Scientist: The target is a four helix bundle protein from a Ktedonobacterales bacterium, with this sequence: MMRESPLFVKLFAFVTWVIPLTTKFPRAQRFVVAEALQRVTLATHEAAIRAGHAKEAAIIATSLDDVALNLALTRFYVRLAHQLALITVQQYEYASQSLTEVGRLLEAWRRVNATKQAVSGGATA

The starting design is a 72-residue minibinder: SEDEEFRKNFRMLLSDAKEILEKFPGRSNKRLYELLKSFAEFVLKTNGDKFSKSDKKDLKDFIEKLEKLLKN

Here is the predicted structure of the unmutated complex.
Amino acid sequence: MMRESPLFVKLFAFVTWVIPLTTKFPRAQRFVVAEALQRVTLATHEAAIRAGHAKEAAIIATSLDDVALNLALTRFYVRLAHQLALITVQQYEYASQSLTEVGRLLEAWRRVNATKQAVSGGATA
Amino acid sequence: SEDEEFRKNFRMLLSDAKEILEKFPGRSNKRLYELLKSFAEFVLKTNGDKFSKSDKKDLKDFIEKLEKLLKN
């Protein structure tokens, strides 16, 4: 089930942790760094939801590609926030560990779905 | 030094941004280009005095590339 999937559990936990954190950034950084991080994090979650509701392997693959892109952007902005001293090293380590685990779960799903695509596309005459 | 460490870290971030752009060509779109451009413009505006002439050129070249992609 989608809500019970380890990926959705981990990603939702990250979303609920990072969004409040970004509201504490100084005003000067909110328009660029905080907003960007919020946007890409929510986009990652939204793309994962789309992948979980899709029925066709090709559509799932497209949605998982969007998860991968937005996850890479989320990691990028977490590193930027740390480099600008907007988050502590401990917060950066927690975020990196969380996003790495999400990435591993994503890649497992992509591999399973790729197998389904190969089987579906391999029909003979 | 602190300035050298700062420049090293931002060279890594710029490299990451370029890799994202190259890794997802089928997903590259106006939103991605605008997002990465905003990053580069923000860094140049707020920390430009910490960059070497070469680093500033790299950032400006990246911005120009994104502007061309946004127009086409």

How does it sit on the target?

Colleague: The structures are computed rather than measured, so every effect on binding is a prediction. Two binder helices cover a largely hydrophobic surface. On the first, L13, A17 and I20 gather around target F76, while F10 meets target L80 and L84. On the second, L32 and L35 share target L73, F39 meets target F76 and L80, and F42 rests on target V32 and V33. The connecting loop contributes F24 and R27.

Scientist: Binder L13 nestles among target F76, R79, L80 and Q83. Would you expect L13Y to help the binder engage?

Colleague: No, it should hinder engagement severely. The mutant has no reliable placement on the target, so there are no new contacts to read. Tyrosine's larger, polar-tipped ring may not fit a space that suits leucine.

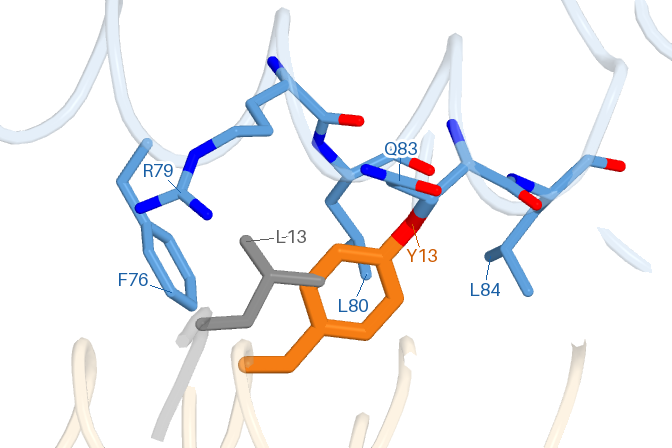
Binder L13Y beside target F76, R79, L80 and Q83, with the old side chain gray, the new one orange and target residues blue. These views use one predicted model apiece and draw its polar contacts as dashes; the text goes by what most predictions agree on, which may be fewer bonds.

Scientist: Binder L35 touches target A36, L73 and Y77, and binder F42 covers target V32 and V33. Gain, loss or no change from L35Y with F42W?

Colleague: A large predicted loss. The tyrosine reaches target R39 but leaves L73, and the tryptophan trades target V33 for Q29 and L84. The extra bulk may disturb the fit, though neither mutation can be blamed alone.

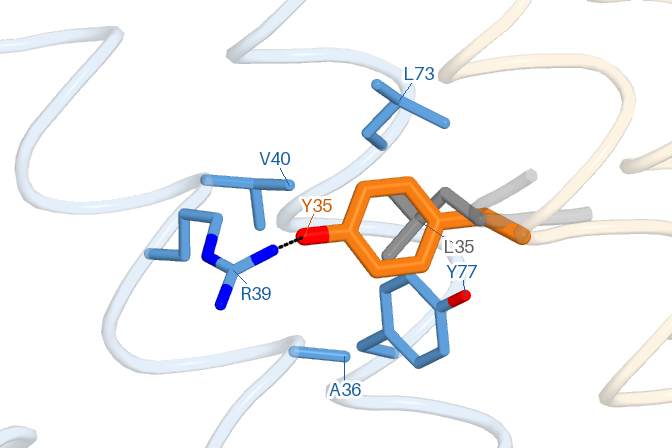
Binder L35Y beside target A36, R39, L73 and Y77.

Scientist: Binder L32 leans on target L73, and binder F42 on the two target valines. True or false: L32E with F42L strengthens binding.

Colleague: False; predicted binding gets far weaker, and the mutant's position is uncertain. Putting a charge against leucine could be costly, as could losing the aromatic ring.

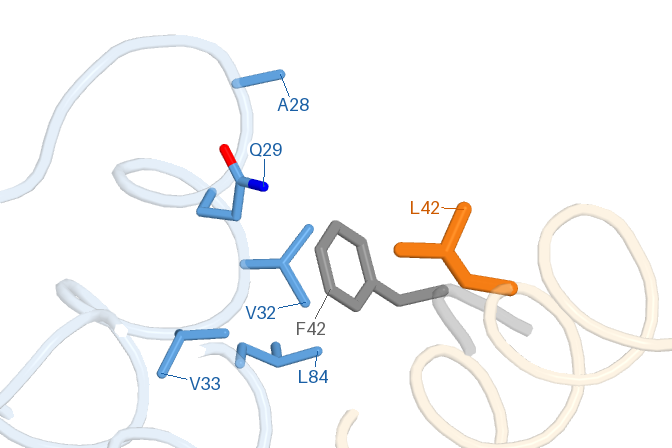
Binder F42L beside target V32, V33 and L84.

Scientist: Binder F10 lies against target L80 and L84. Is F10L favourable or unfavourable?

Colleague: Neither; it looks neutral in the prediction. Leucine only grazes target L80, but binder F6 picks up target L84, which may compensate. The working design is still the starting sequence.

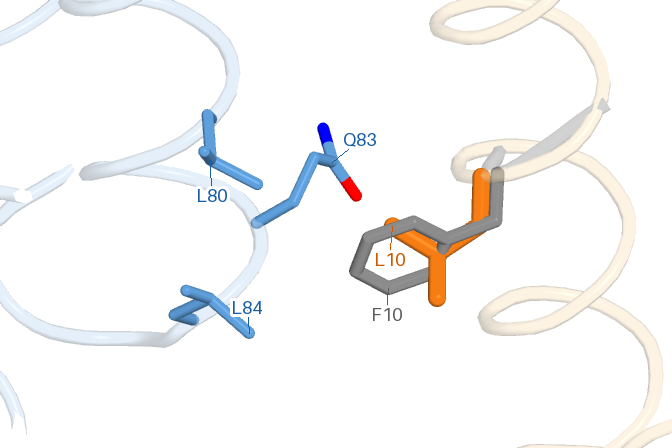
Binder F10L beside target L80, Q83 and L84.

Scientist: Binder M12 brushes target R79. Binder R27 touches target T62 and D65, and forms salt bridges with target D65 and D66. Can you help me understand how M12I with R27K affects recognition?

Colleague: Predicted recognition is essentially the same, so neither is kept. Isoleucine settles against target R79, while lysine retains only the bridge to target D66. A small gain and loss may cancel, or both may matter little.

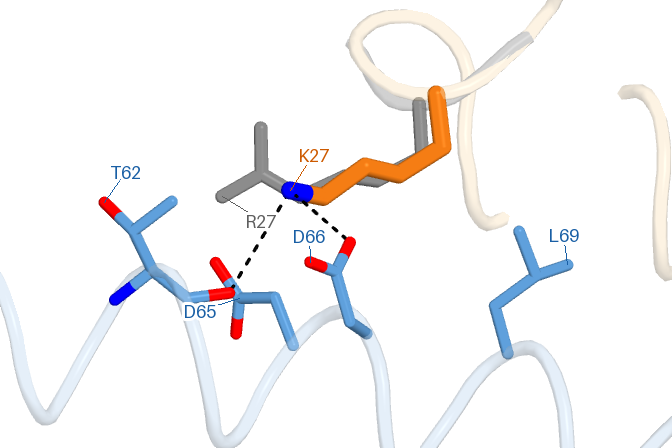
Binder R27K beside target T62, D65 and D66.

Scientist: Binder N9 hydrogen-bonds to target Q83, and binder D16 touches target F76 and pairs with target R79. After N9L with D16S, does binding go down?

Colleague: Yes, predicted binding drops steeply, with no dependable bound arrangement. Leucine's side chain cannot hydrogen-bond and serine cannot form a salt bridge, but the cause remains unclear.

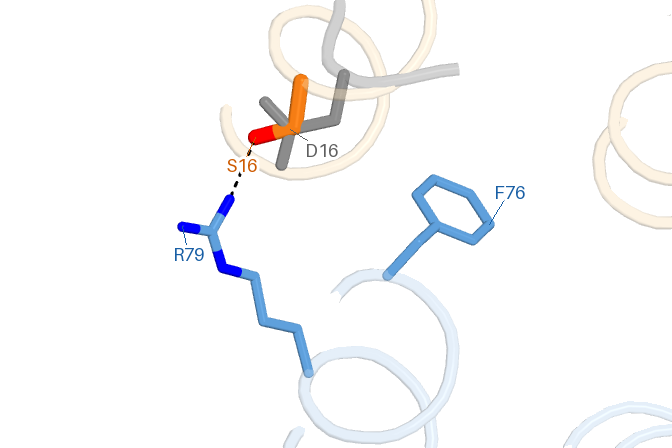
Binder D16S beside target F76 and R79.

Scientist: Binder R31 has no lasting contact, while binder L35 meets target A36 and L73 and has a backbone hydrogen bond with target Y77. Would you expect R31K with L35M to help?

Colleague: No, modelled engagement seems unaffected, and the working design stands. Lysine finds no steady partner either. Methionine leaves target L73, adds R39 and V40, and keeps the backbone bond, so a flexible hydrophobic chain seems an acceptable substitute.

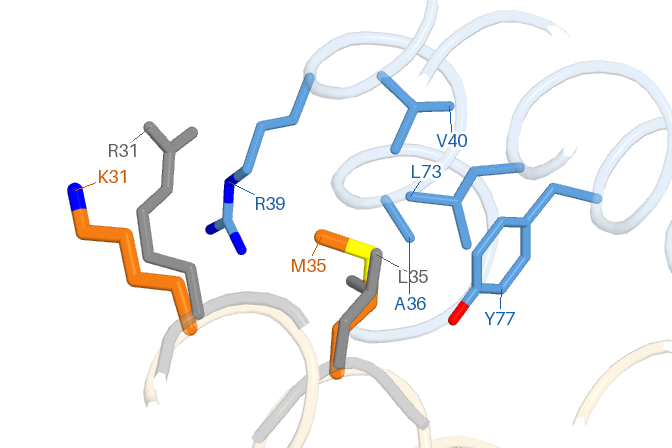
Binder L35M and R31K, with target A36, R39, V40, L73 and Y77.

Scientist: Binder F24 covers target A68, L69 and A72. Gain, loss or no change from F24I together with D16S, which again removes the partner of target R79?

Colleague: A large computed loss, and this mutant cannot be placed with confidence. Isoleucine may cover the patch less well than a ring. D16S is shared with another poor mutant, but neither isolates it.

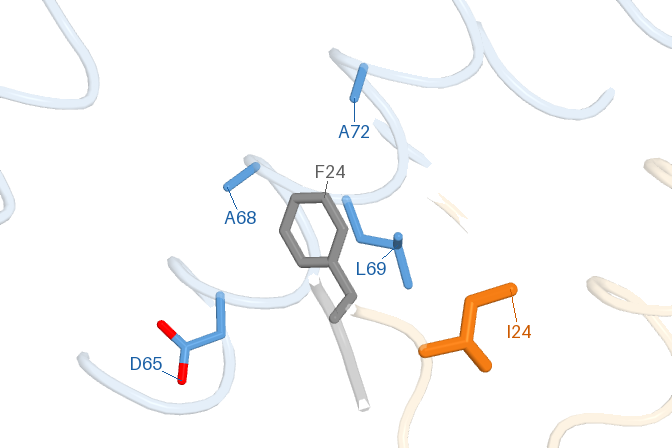
Binder F24I beside target A68, L69 and A72.

Scientist: Back to binder N9, on target Q83, and binder L35, on target A36, L73 and Y77. True or false: N9P with L35A strengthens binding.

Colleague: False; binding is expected to be much weaker. Proline touches target Q83 without the hydrogen bond, and alanine loses target A36. Binder F42 gains target L84, but binder R27 loses its bridge to target D65. Proline may strain the helix, and alanine may leave a gap.

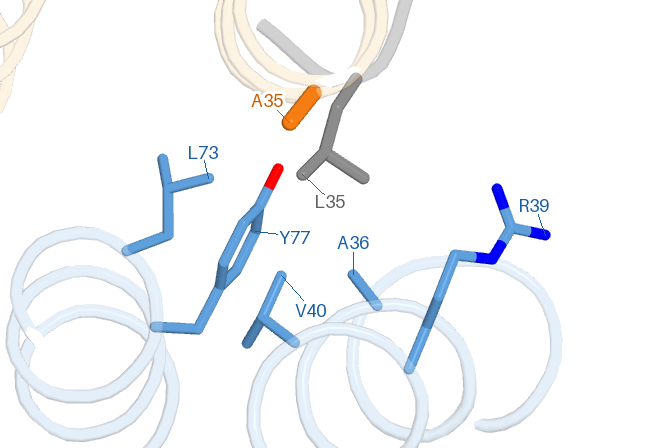
Binder L35A beside target A36, L73 and Y77.

Scientist: Binder K23, at the end of the first helix, makes no steady contact. Is K23M favourable or unfavourable?

Colleague: Favourable in the prediction, and this mutant becomes the working design. Methionine lies across target A68, L69 and A72, probably suiting that nonpolar patch better than a charged lysine. Binder F24 shifts from target A68 and A72 to D65, and binder R27 gives up its bridge to target D65.

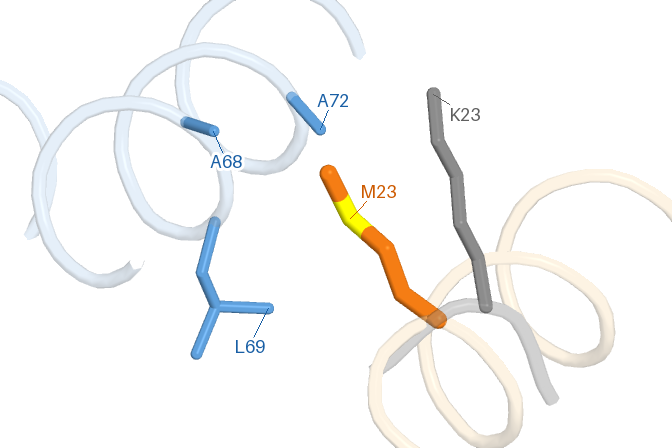
Binder K23M beside target A68, L69 and A72.

Scientist: Binder F10 now touches target L80, Q83 and L84, and binder F24 touches target D65 and L69. I wonder what F10W with F24A does to recognition.

Colleague: Predicted recognition suffers badly. Tryptophan keeps the same partners, whereas alanine has no lasting contact. That suggests the missing loop ring is responsible, although this pair alone cannot establish it.

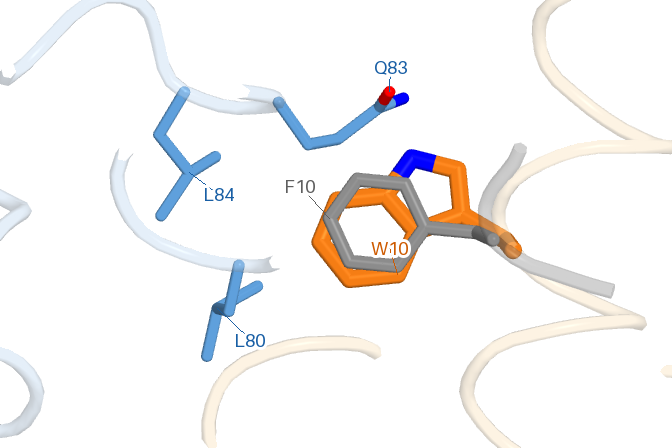
Binder F10W beside target L80, Q83 and L84.

Scientist: Binder L32 sits against target L69 and L73. After L32A, does binding go down?

Colleague: Yes, computed binding falls sharply. Alanine hardly reaches either leucine. Binder N29 and L36 pick up target L69 and L73 respectively, yet binder F10 loses target L80, Q83 and L84. Leucine's bulk may therefore help seat the whole binder.

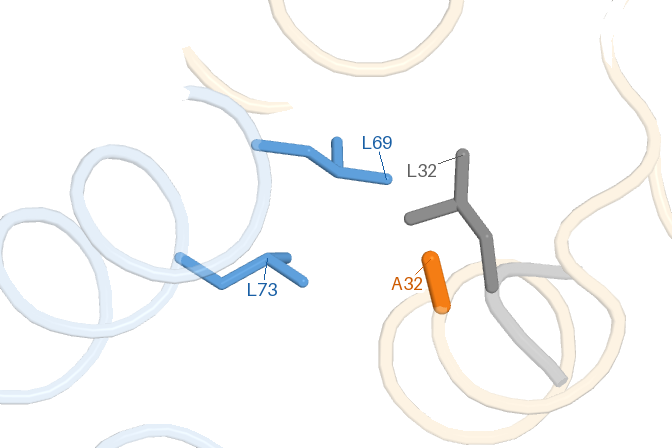
Binder L32A beside target L69 and L73.

Scientist: Binder L35 still meets target A36, L73 and Y77. Would you expect L35H to help?

Colleague: No, it should hinder engagement greatly. Histidine adds a hydrogen bond to target Y77 and swaps target A36 for V40. Binder F24 regains target A68 and A72, but binder L13, I20 and M23 lose target Q83, L73 and A68 respectively. A polar ring seems to disrupt more packing than its hydrogen bond repays.

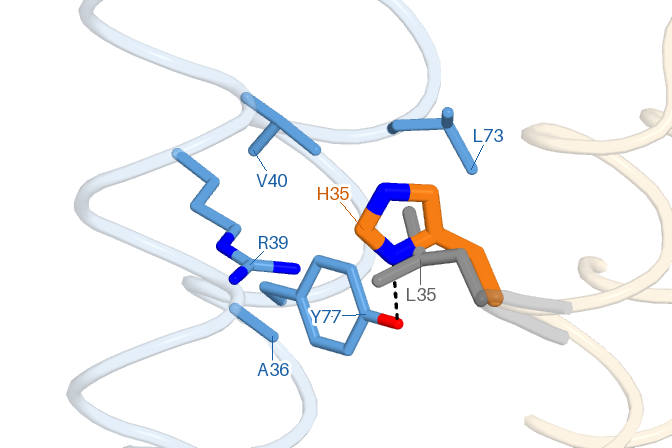
Binder L35H beside target A36, V40, L73 and Y77.

Scientist: With binder F10 on target L80, Q83 and L84, is it gain, loss or no change from F10W alone?

Colleague: No real change is predicted, so phenylalanine stays. Tryptophan holds the same partners, though binder F42 loses target Q29 and R30. This tolerance points to F24A as the damaging mutation in the earlier pair.

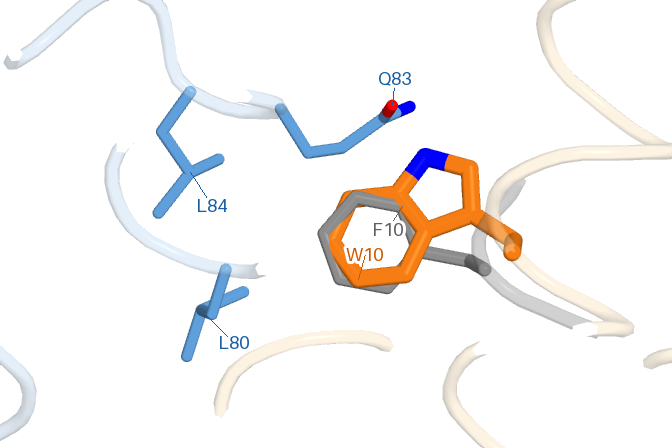
Binder F10W as a single mutation, beside target L80, Q83 and L84.

Scientist: Binder F6, in the first helix, only skims target Q83, and binder N29, in the loop, skims target L69. True or false: F6K with N29D strengthens binding.

Colleague: True, predicted binding improves, and both join the working design. The contacts don't explain it. Both new residues remain at the fringe, while binder F10 loses target L80 and binder F42 loses target Q29 and R30. Neither mutation can take the credit alone.

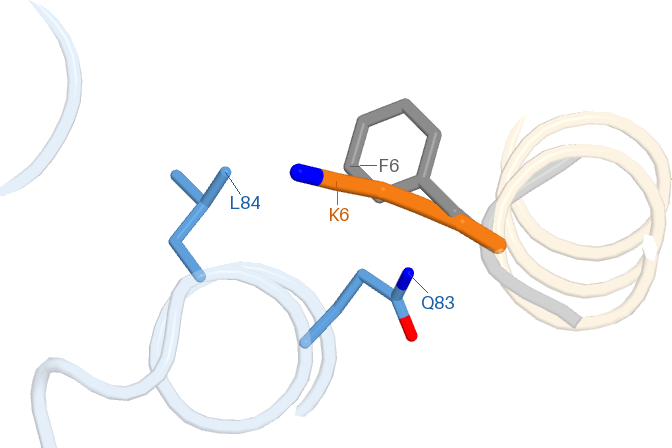
Binder F6K beside target Q83 and L84.

Scientist: Binder N9 hydrogen-bonds to target Q83, and binder F42 now covers target V32, V33 and L84. Could you explain the effect of N9W with F42I on recognition?

Colleague: Modelled recognition suffers heavily. Tryptophan touches target Q83 without the hydrogen bond, and binder F10 loses that glutamine. Isoleucine meets only target Q29, leaving the hydrophobic patch. Either change could account for the loss.

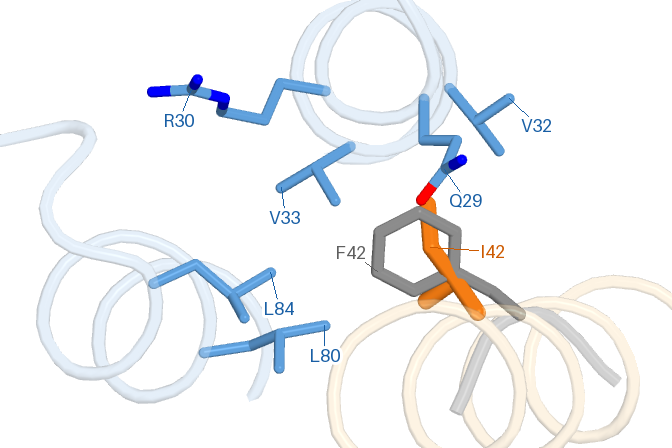
Binder F42I beside target Q29, V32, V33 and L84.

Scientist: Binder D16 rests on target F76 and forms a salt bridge with target R79. After D16K, does binding go down?

Colleague: No, it is predicted to stay about level, and aspartate is retained. Lysine loses the bridge but still lies against target F76, so the bridge seems dispensable. The D16S mutants may instead have suffered from serine's small size or from their accompanying mutations.

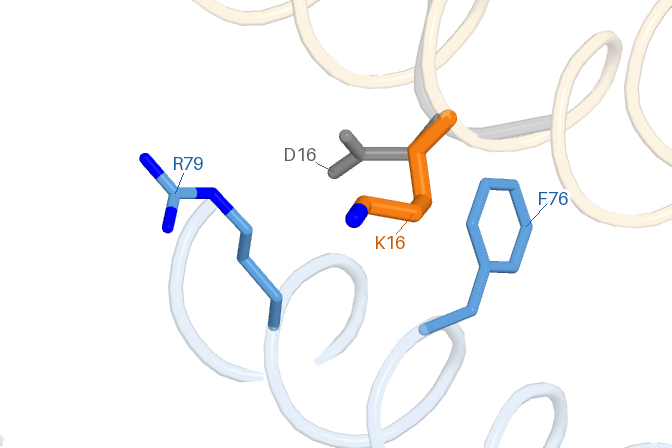
Binder D16K beside target F76 and R79.

Scientist: Which design comes out best overall?

Colleague: The one carrying F6K, K23M and N29D: SEDEEKRKNFRMLLSDAKEILEMFPGRSDKRLYELLKSFAEFVLKTNGDKFSKSDKKDLKDFIEKLEKLLKN

Its predicted binding is far better than the starting design's, and its interface is modelled with confidence. That interface also includes a hydrogen bond from binder R31 to target N70.

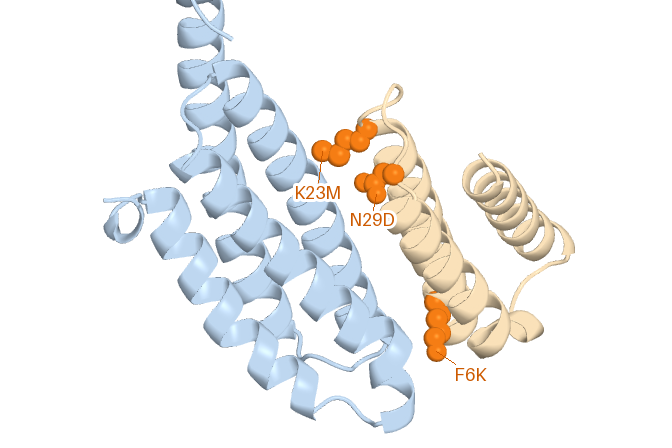
The whole final complex, with the target pale blue, the binder pale orange and the side chains changed by F6K, K23M and N29D as orange spheres.

Scientist: So what does this target want from a binder?

Colleague: The predictions favour closely fitted hydrophobic side chains along target L69, A72, L73, F76 and L80. On the binder, that means leucine at 13 and 32, methionine at 23, leucine or methionine at 35, and probably phenylalanine at 24. Binder A17, I20 and F39 complete that surface, though no mutant tests them. Binder F42 and the hydrogen-bonding N9 look worth keeping, on the evidence of paired mutations only.

Binder positions 10 and 16 are more forgiving, accepting leucine or tryptophan and lysine respectively, and the charged K6 and D29 are favoured together at the rim. The salt bridges to target D65 and R79 appear optional. The predictions argue against tyrosine at binder position 13, histidine at 35, and trimming 32, or probably 24, to alanine.